Biochemist: A protein surface that mixes arginines with hydrophobic side chains and glycine-rich turns poses an awkward problem: a binder must cover the greasy parts while compensating the charges and backbone groups it strips of water. Here that surface belongs to ferrous iron transport protein A from Actinomycetes, and the binder is an antibody Fv.

The target sequence is: MRPGDFARGAVMRLRRVTGDRRHRRRLAELGFVPGASLSVLGRGMHGGLVLALGDGRVAVDALTAATLVVEPADE

The starting antibody is: VH: QVQLVQSGAEVKKPGASVKVSCKASGYTFTSYFYNWVRQAPGQGLEWMGWIFPRIGYTNYAQKVQGRVTMTADTSTSTAYMDLRSLRSDDTAVYYCARESNSSSYEAMDVWGQGTTVTVSS VL: DIVMTQTPLSLSVTPGQPASISCKSSQSFLLFGGTELLYWYLQKPGQPPQLLIYKVSNRASGVPDRFSGSGSGTDFTLKISRVEAEDVGIYYCMQMQQDPFTFGQGTKVEIK

Structural biologist: All the structures and binding effects we discuss are computed rather than measured. H: and L: mark the antibody's heavy and light chains, each numbered sequentially, and residues without a prefix belong to the target. Each design is compared with the parent sequence, meaning the best so far. At the outset, the antibody has no reliably predicted position on the target.

Biochemist: Take H:Ile55Arg, in CDR-H2. Is the right word for its binding stronger or weaker?

Structural biologist: Weaker, by prediction. A branched hydrophobic side chain becomes a long, positively charged one. That might be unwelcome near an arginine-rich target, but neither version is placed reliably enough to identify a repulsion.

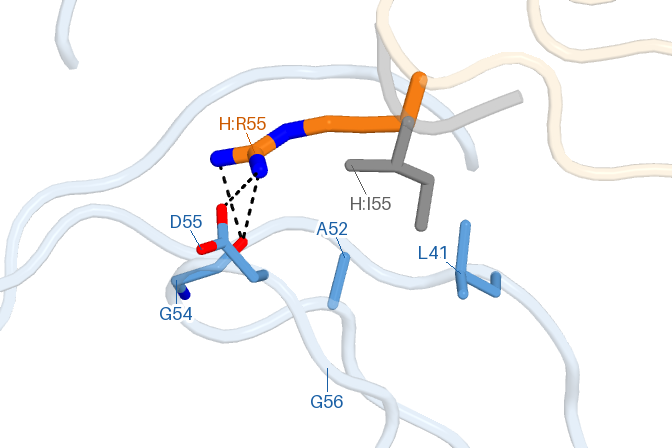
H:Ile55Arg near Leu41, Ala52 and Asp55, with the old side chain gray, the new one orange and target residues blue. Throughout, dashed lines are the polar contacts of just the one model drawn; the discussion ignores those that don't recur across predictions.

Biochemist: What verdict would you give L:Leu31Glu, in CDR-L1?

Structural biologist: Unfavourable; predicted binding goes down. An acid might seem a natural partner for the target's arginines, but adding it here produces no convincing complex, so I have no contacts to explain the loss.

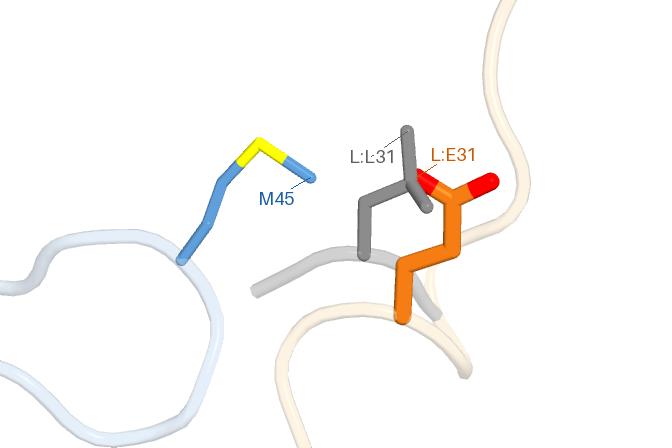
L:Leu31Glu with the target's Met45.

Biochemist: Will H:Phe33Trp/H:Tyr57Glu let the antibody engage the target more strongly?

Structural biologist: No, less strongly, as modelled. The design enlarges an aromatic ring in CDR-H1 and trades one in CDR-H2 for a carboxylate. The binding geometry remains uncertain, and this pair cannot tell us which mutation is responsible.

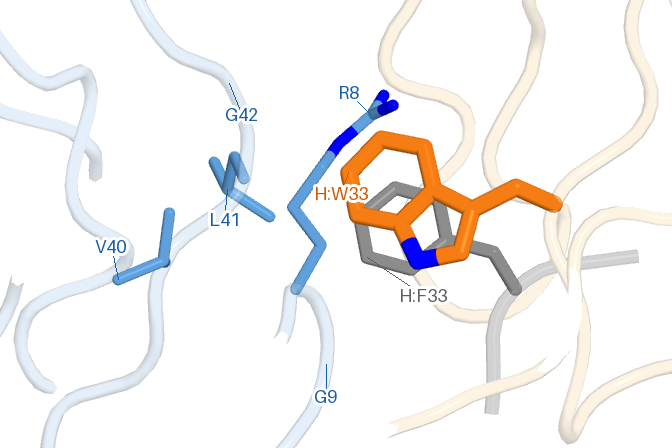
H:Phe33Trp with the target's Arg8, Gly9 and Leu41.

Biochemist: What is your best estimate for L:Leu37Phe: does it strengthen, weaken or preserve binding?

Structural biologist: It weakens it, by this estimate. This CDR-L1 position stays hydrophobic but takes a larger, flatter side chain. Without a dependable complex, I cannot say whether the ring disturbs the interface or its own loop.

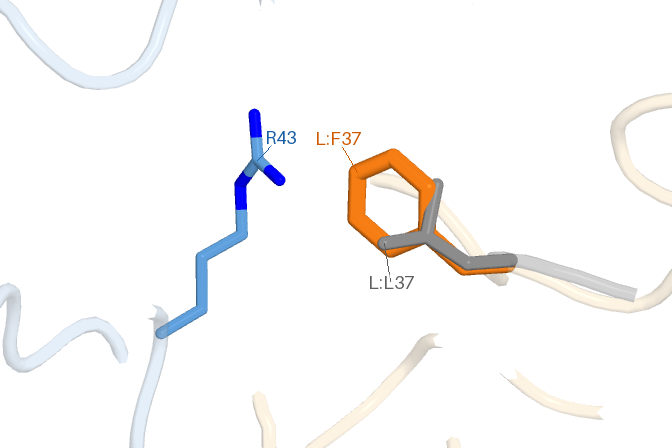
L:Leu37Phe with the target's Arg43.

Biochemist: Could H:Ser103Val, in CDR-H3, give a tighter hold?

Structural biologist: No, the predicted hold stays similar. Exchanging a small hydroxyl side chain for a branched hydrocarbon leaves the docking unresolved, and the parent sequence keeps its serine.

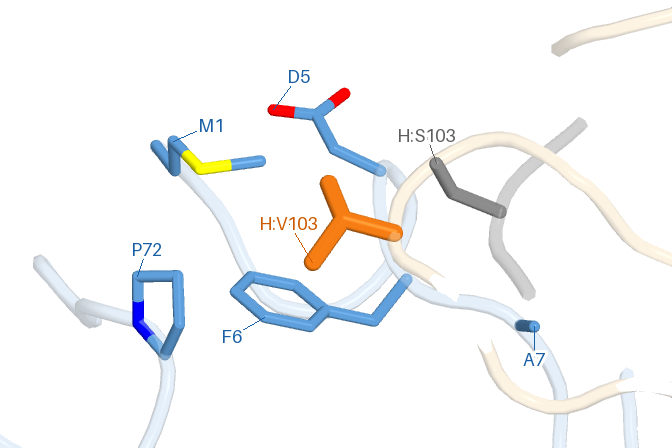
H:Ser103Val with the target's Asp5, Phe6 and Ala7.

Biochemist: Say whether H:Ser102Phe/L:Leu37Gln raises binding.

Structural biologist: It doesn't; it lowers computed binding. CDR-H3 gains an aromatic ring while CDR-L1 gains a polar amide, with no trustworthy contacts for either. Both designs replacing L:Leu37 fare worse, which may suggest a preference for leucine, although H:Phe102 could account for this loss.

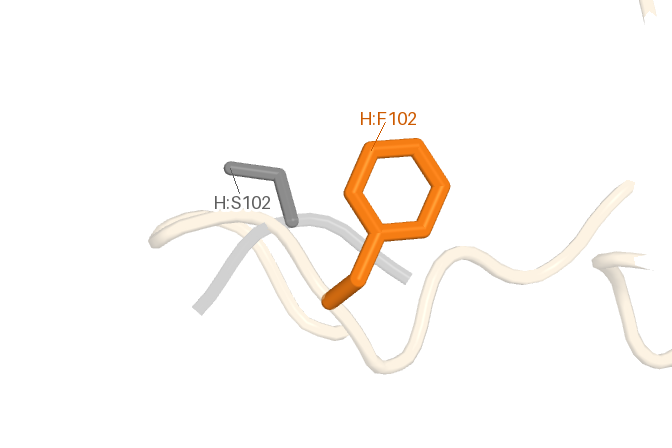
H:Ser102Phe, with the old binder laid onto the new pose and no target residue close enough to draw.

Biochemist: And L:Phe32Ile, in CDR-L1: stronger or weaker?

Structural biologist: Weaker, in the prediction. Isoleucine keeps the hydrophobic character but gives up the broad aromatic face. Shape may therefore matter here, though neither structure is certain enough to show what the ring touches.

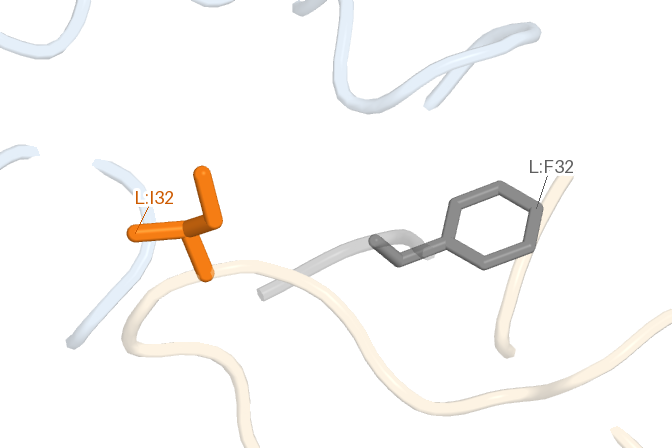
L:Phe32Ile, with the old binder superimposed on the new pose and no target residue near enough to show.

Biochemist: What is your verdict on H:Ser31Arg, in CDR-H1?

Structural biologist: Neutral; predicted binding is flat. The serine has no assignable partner, whereas the arginine lies against Glu75, the target's last residue, and forms a salt bridge with it. A charge pair at a chain end may barely repay the cost of shedding water and losing mobility. The starting antibody remains the parent sequence.

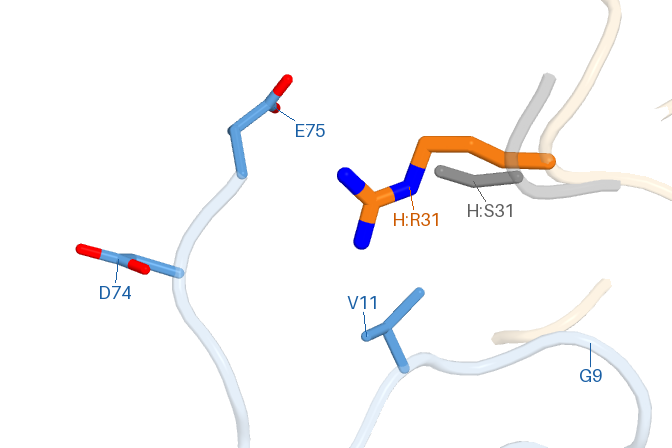
H:Ser31Arg with the target's Val11, Asp74 and Glu75.

Biochemist: Will H:Ile55Gly let the antibody engage more strongly?

Structural biologist: Yes, more strongly, as modelled, and this becomes the parent sequence. The complex now has a definable geometry, yet the glycine itself makes no persistent contact with the target, so the benefit is presumably indirect. Removing the side chain may relieve crowding or let CDR-H2 bend differently. Either would fit the poor showing of bulky arginine at this position.

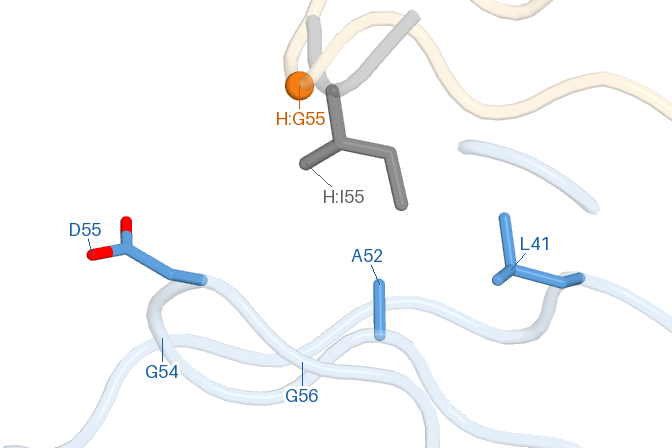
H:Ile55Gly with the target's Leu41, Ala52 and Gly54 to Gly56.

Biochemist: Would you estimate that H:Phe33Asp strengthens, weakens or preserves binding?

Structural biologist: It weakens it greatly, by this estimate. In the parent sequence, the phenylalanine rests against Arg8, Gly9 and Leu41. With aspartate, the antibody no longer docks convincingly. Despite the nearby arginine, this spot seems to need nonpolar coverage, which a short, strongly hydrated acid cannot supply.

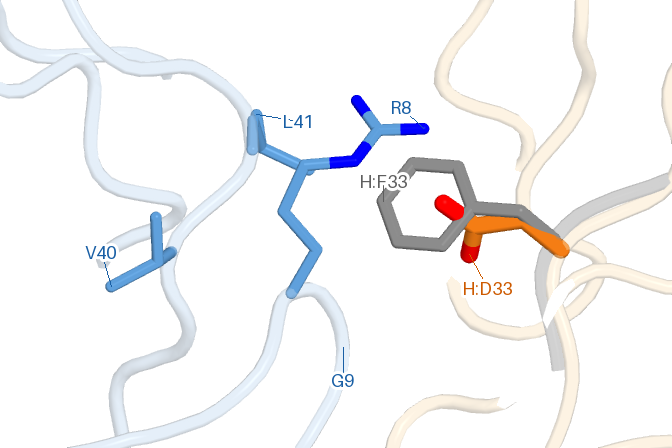
H:Phe33Asp, with the variant laid onto the earlier design's pose beside Arg8, Gly9, Val40 and Leu41.

Biochemist: Could L:Phe101Gly, in CDR-L3, tighten the hold?

Structural biologist: No, the predicted hold is far looser. This ring also lies against Arg8, and removing it leaves no reliable complex. Arginine offers both a hydrocarbon stem and a flat guanidinium group for an aromatic ring to cover, so glycine probably takes away one wall of the space that holds it.

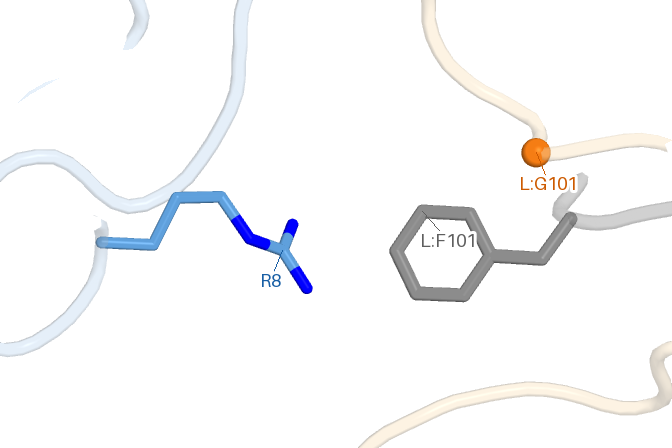
L:Phe101Gly with the target's Arg8.

Biochemist: Say whether H:Glu99Leu, in CDR-H3, raises binding.

Structural biologist: It does, in the prediction, and the mutation is carried forward. The glutamate forms a salt bridge with Arg8, whereas leucine simply packs against it. Meanwhile Arg8 acquires a salt bridge with L:Asp99 and a hydrogen bond with the backbone of L:Met96, and its own backbone bonds to H:Glu106. My inference is that leucine supplies a nonpolar wall while the arginine's charge finds better partners in the light chain. Giving up a salt bridge can pay when the charge is satisfied elsewhere.

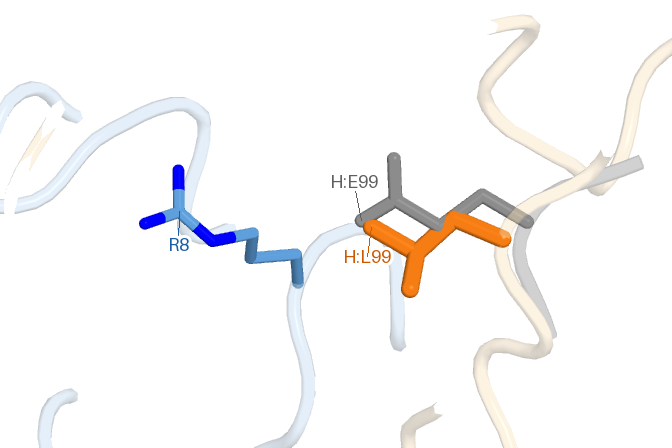
H:Glu99Leu with the target's Arg8.

Biochemist: Now take H:Phe33Trp alone, on this parent sequence. Stronger or weaker?

Structural biologist: Much weaker, as computed. Phenylalanine's contacts with Arg8, Gly9 and Leu41 give way to an unresolved complex. The larger indole probably does not fit. Taken with the aspartate result, this suggests a position that restricts both size and polarity.

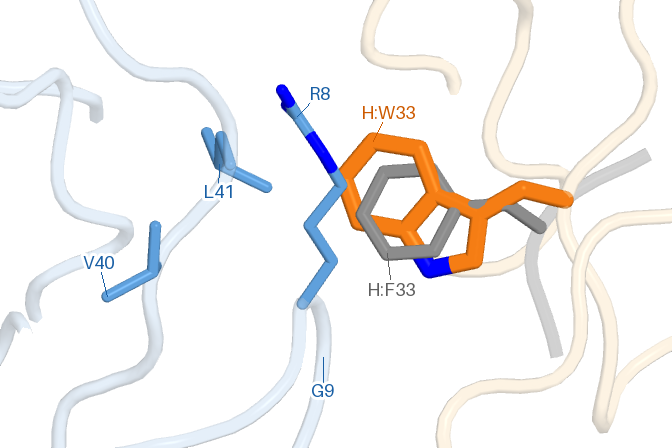
H:Phe33Trp with the target's Arg8, Gly9, Val40 and Leu41.

Biochemist: What verdict would you give H:Phe33Met/L:Leu31Glu?

Structural biologist: Favourable; predicted binding goes up, and both mutations join the parent sequence. H:Met33 retains the contacts with Arg8 and Gly9 but lets go of Leu41. Where L:Leu31 has no lasting contact, L:Glu31 rests on Met45 and makes a main-chain hydrogen bond with the backbone of His46. The backbones of L:Phe32 and Gly47 also pair up, while H:Asn101 bonds to the backbone of Gly9 and touches Ala10.

Flexible methionine may let the surrounding loops settle closer, but neither mutation can take the credit alone. The glutamate forms no salt bridge with the target, and it is unfavourable in the starting antibody, so any benefit it brings would depend on the other changes.

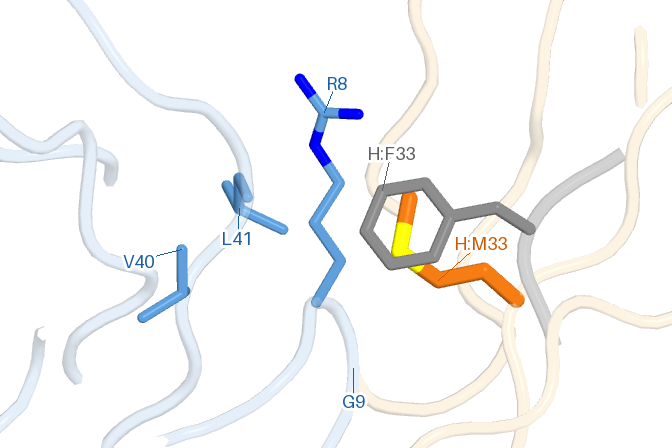
H:Phe33Met with the target's Arg8, Gly9, Val40 and Leu41.

Biochemist: Will H:Leu99Val let the antibody engage more strongly?

Structural biologist: No, far less strongly, by prediction. Valine is shorter and only grazes Arg8, which leucine covers. Gly9 also loses its packing with H:Met33 and its hydrogen bond with H:Asn101. A new contact between H:Ser103 and Phe6 and a salt bridge between H:Glu106 and Arg8 do not compensate. The position apparently needs reach as well as hydrophobicity.

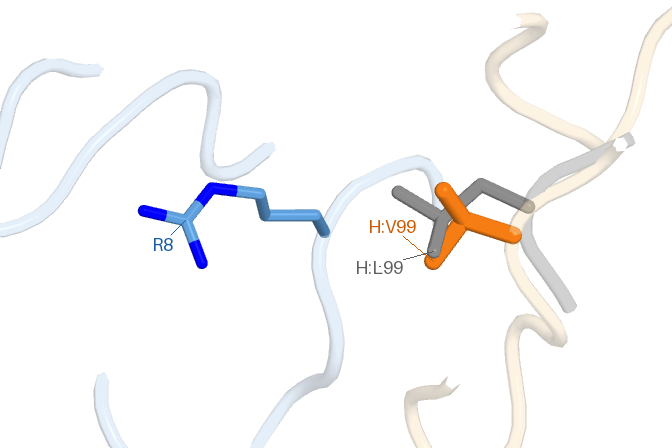
H:Leu99Val with the target's Arg8.

Biochemist: What is your best estimate for H:Ser100Trp, next door in CDR-H3?

Structural biologist: It weakens binding, by this estimate. The serine only brushes Arg8, and the much larger tryptophan finds no consistent partner on the target. Elsewhere, L:Gln27 gains contact with Met45 while H:Phe52 loses Ser39. The extra bulk may shift the antibody without adding useful surface of its own.

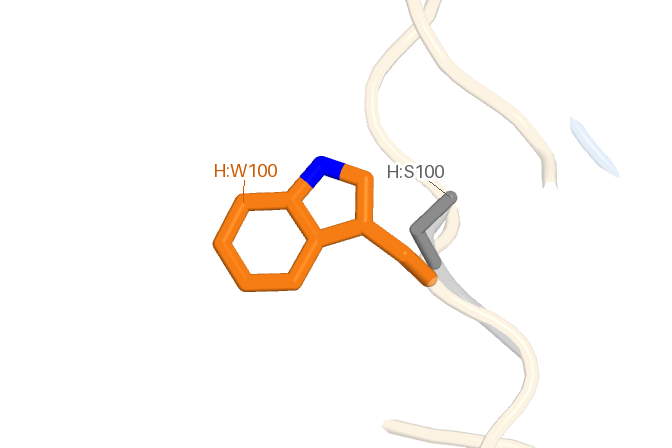
H:Ser100Trp, with no target residue close enough to draw.

Biochemist: Could H:Asn101Tyr give a tighter hold?

Structural biologist: No, the modelled hold is much looser. This CDR-H3 asparagine touches Gly9 and Ala10 and hydrogen-bonds to the Gly9 backbone; tyrosine keeps only the packing against Gly9. H:Met33 also loses Gly9, H:Phe52 moves from Ser39 to Arg8, and H:Arg54 loses Val11. H:Ser103 gains a bond to the Ala7 backbone and H:Glu106 a salt bridge with Arg8, but these are not enough. A compact amide seems to suit this exposed backbone better than a long aromatic group.

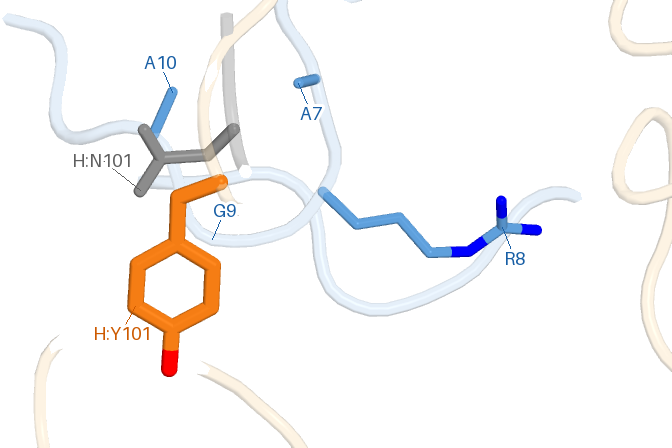
H:Asn101Tyr with the target's Ala7, Arg8, Gly9 and Ala10.

Biochemist: Which design comes out best overall?

Structural biologist: The one carrying H:Phe33Met/H:Ile55Gly/H:Glu99Leu/L:Leu31Glu. Its predicted binding is far better than the starting antibody's, and its interface is modelled with confidence.

Its sequence is: VH: QVQLVQSGAEVKKPGASVKVSCKASGYTFTSYMYNWVRQAPGQGLEWMGWIFPRGGYTNYAQKVQGRVTMTADTSTSTAYMDLRSLRSDDTAVYYCARLSNSSSYEAMDVWGQGTTVTVSS VL: DIVMTQTPLSLSVTPGQPASISCKSSQSFLEFGGTELLYWYLQKPGQPPQLLIYKVSNRASGVPDRFSGSGSGTDFTLKISRVEAEDVGIYYCMQMQQDPFTFGQGTKVEIK

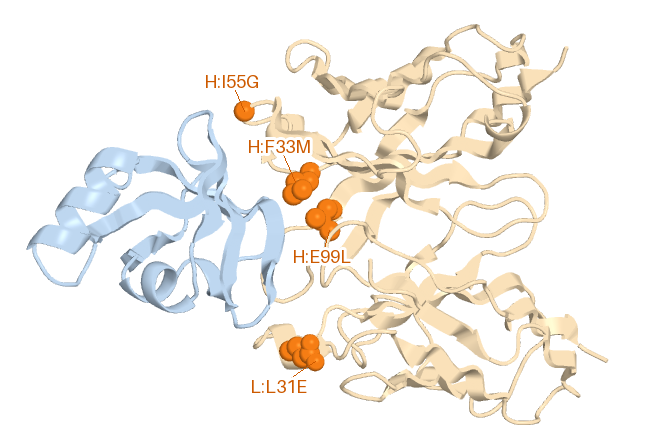
The whole final complex, with the target pale blue, the binder pale orange and the side chains that differ from the start as orange spheres.

Biochemist: So what does this target want from a binder?

Structural biologist: The predictions favour enclosing Arg8 with nonpolar side chains while giving its charge a partner. That means leucine at H:99, a moderately sized hydrophobic residue such as methionine or phenylalanine at H:33, and an aromatic ring at L:101, with L:Asp99 supplying the salt bridge. Alongside, the small amide of H:Asn101 meets the backbone of Gly9.

They also favour support on either side. L:Glu31 and L:Phe32 cover Met45 and pair with the backbone of His46 and Gly47. In CDR-H2, glycine is preferred at H:55 while its neighbours make the contacts: H:Trp50 and H:Tyr57 on Leu41, H:Phe52 on Gly9 and Ser39, and H:Arg54 on Val11. Those neighbours' roles rest on the modelled structure, since none is mutated alone.

The predictions argue against aspartate or tryptophan at H:33, shortening H:Leu99, removing the ring of L:Phe101, and large aromatics at H:100 or H:101. An added salt bridge does not by itself improve computed binding here; the favoured designs fit closely around Arg8 and Gly9 and satisfy the target's exposed backbone.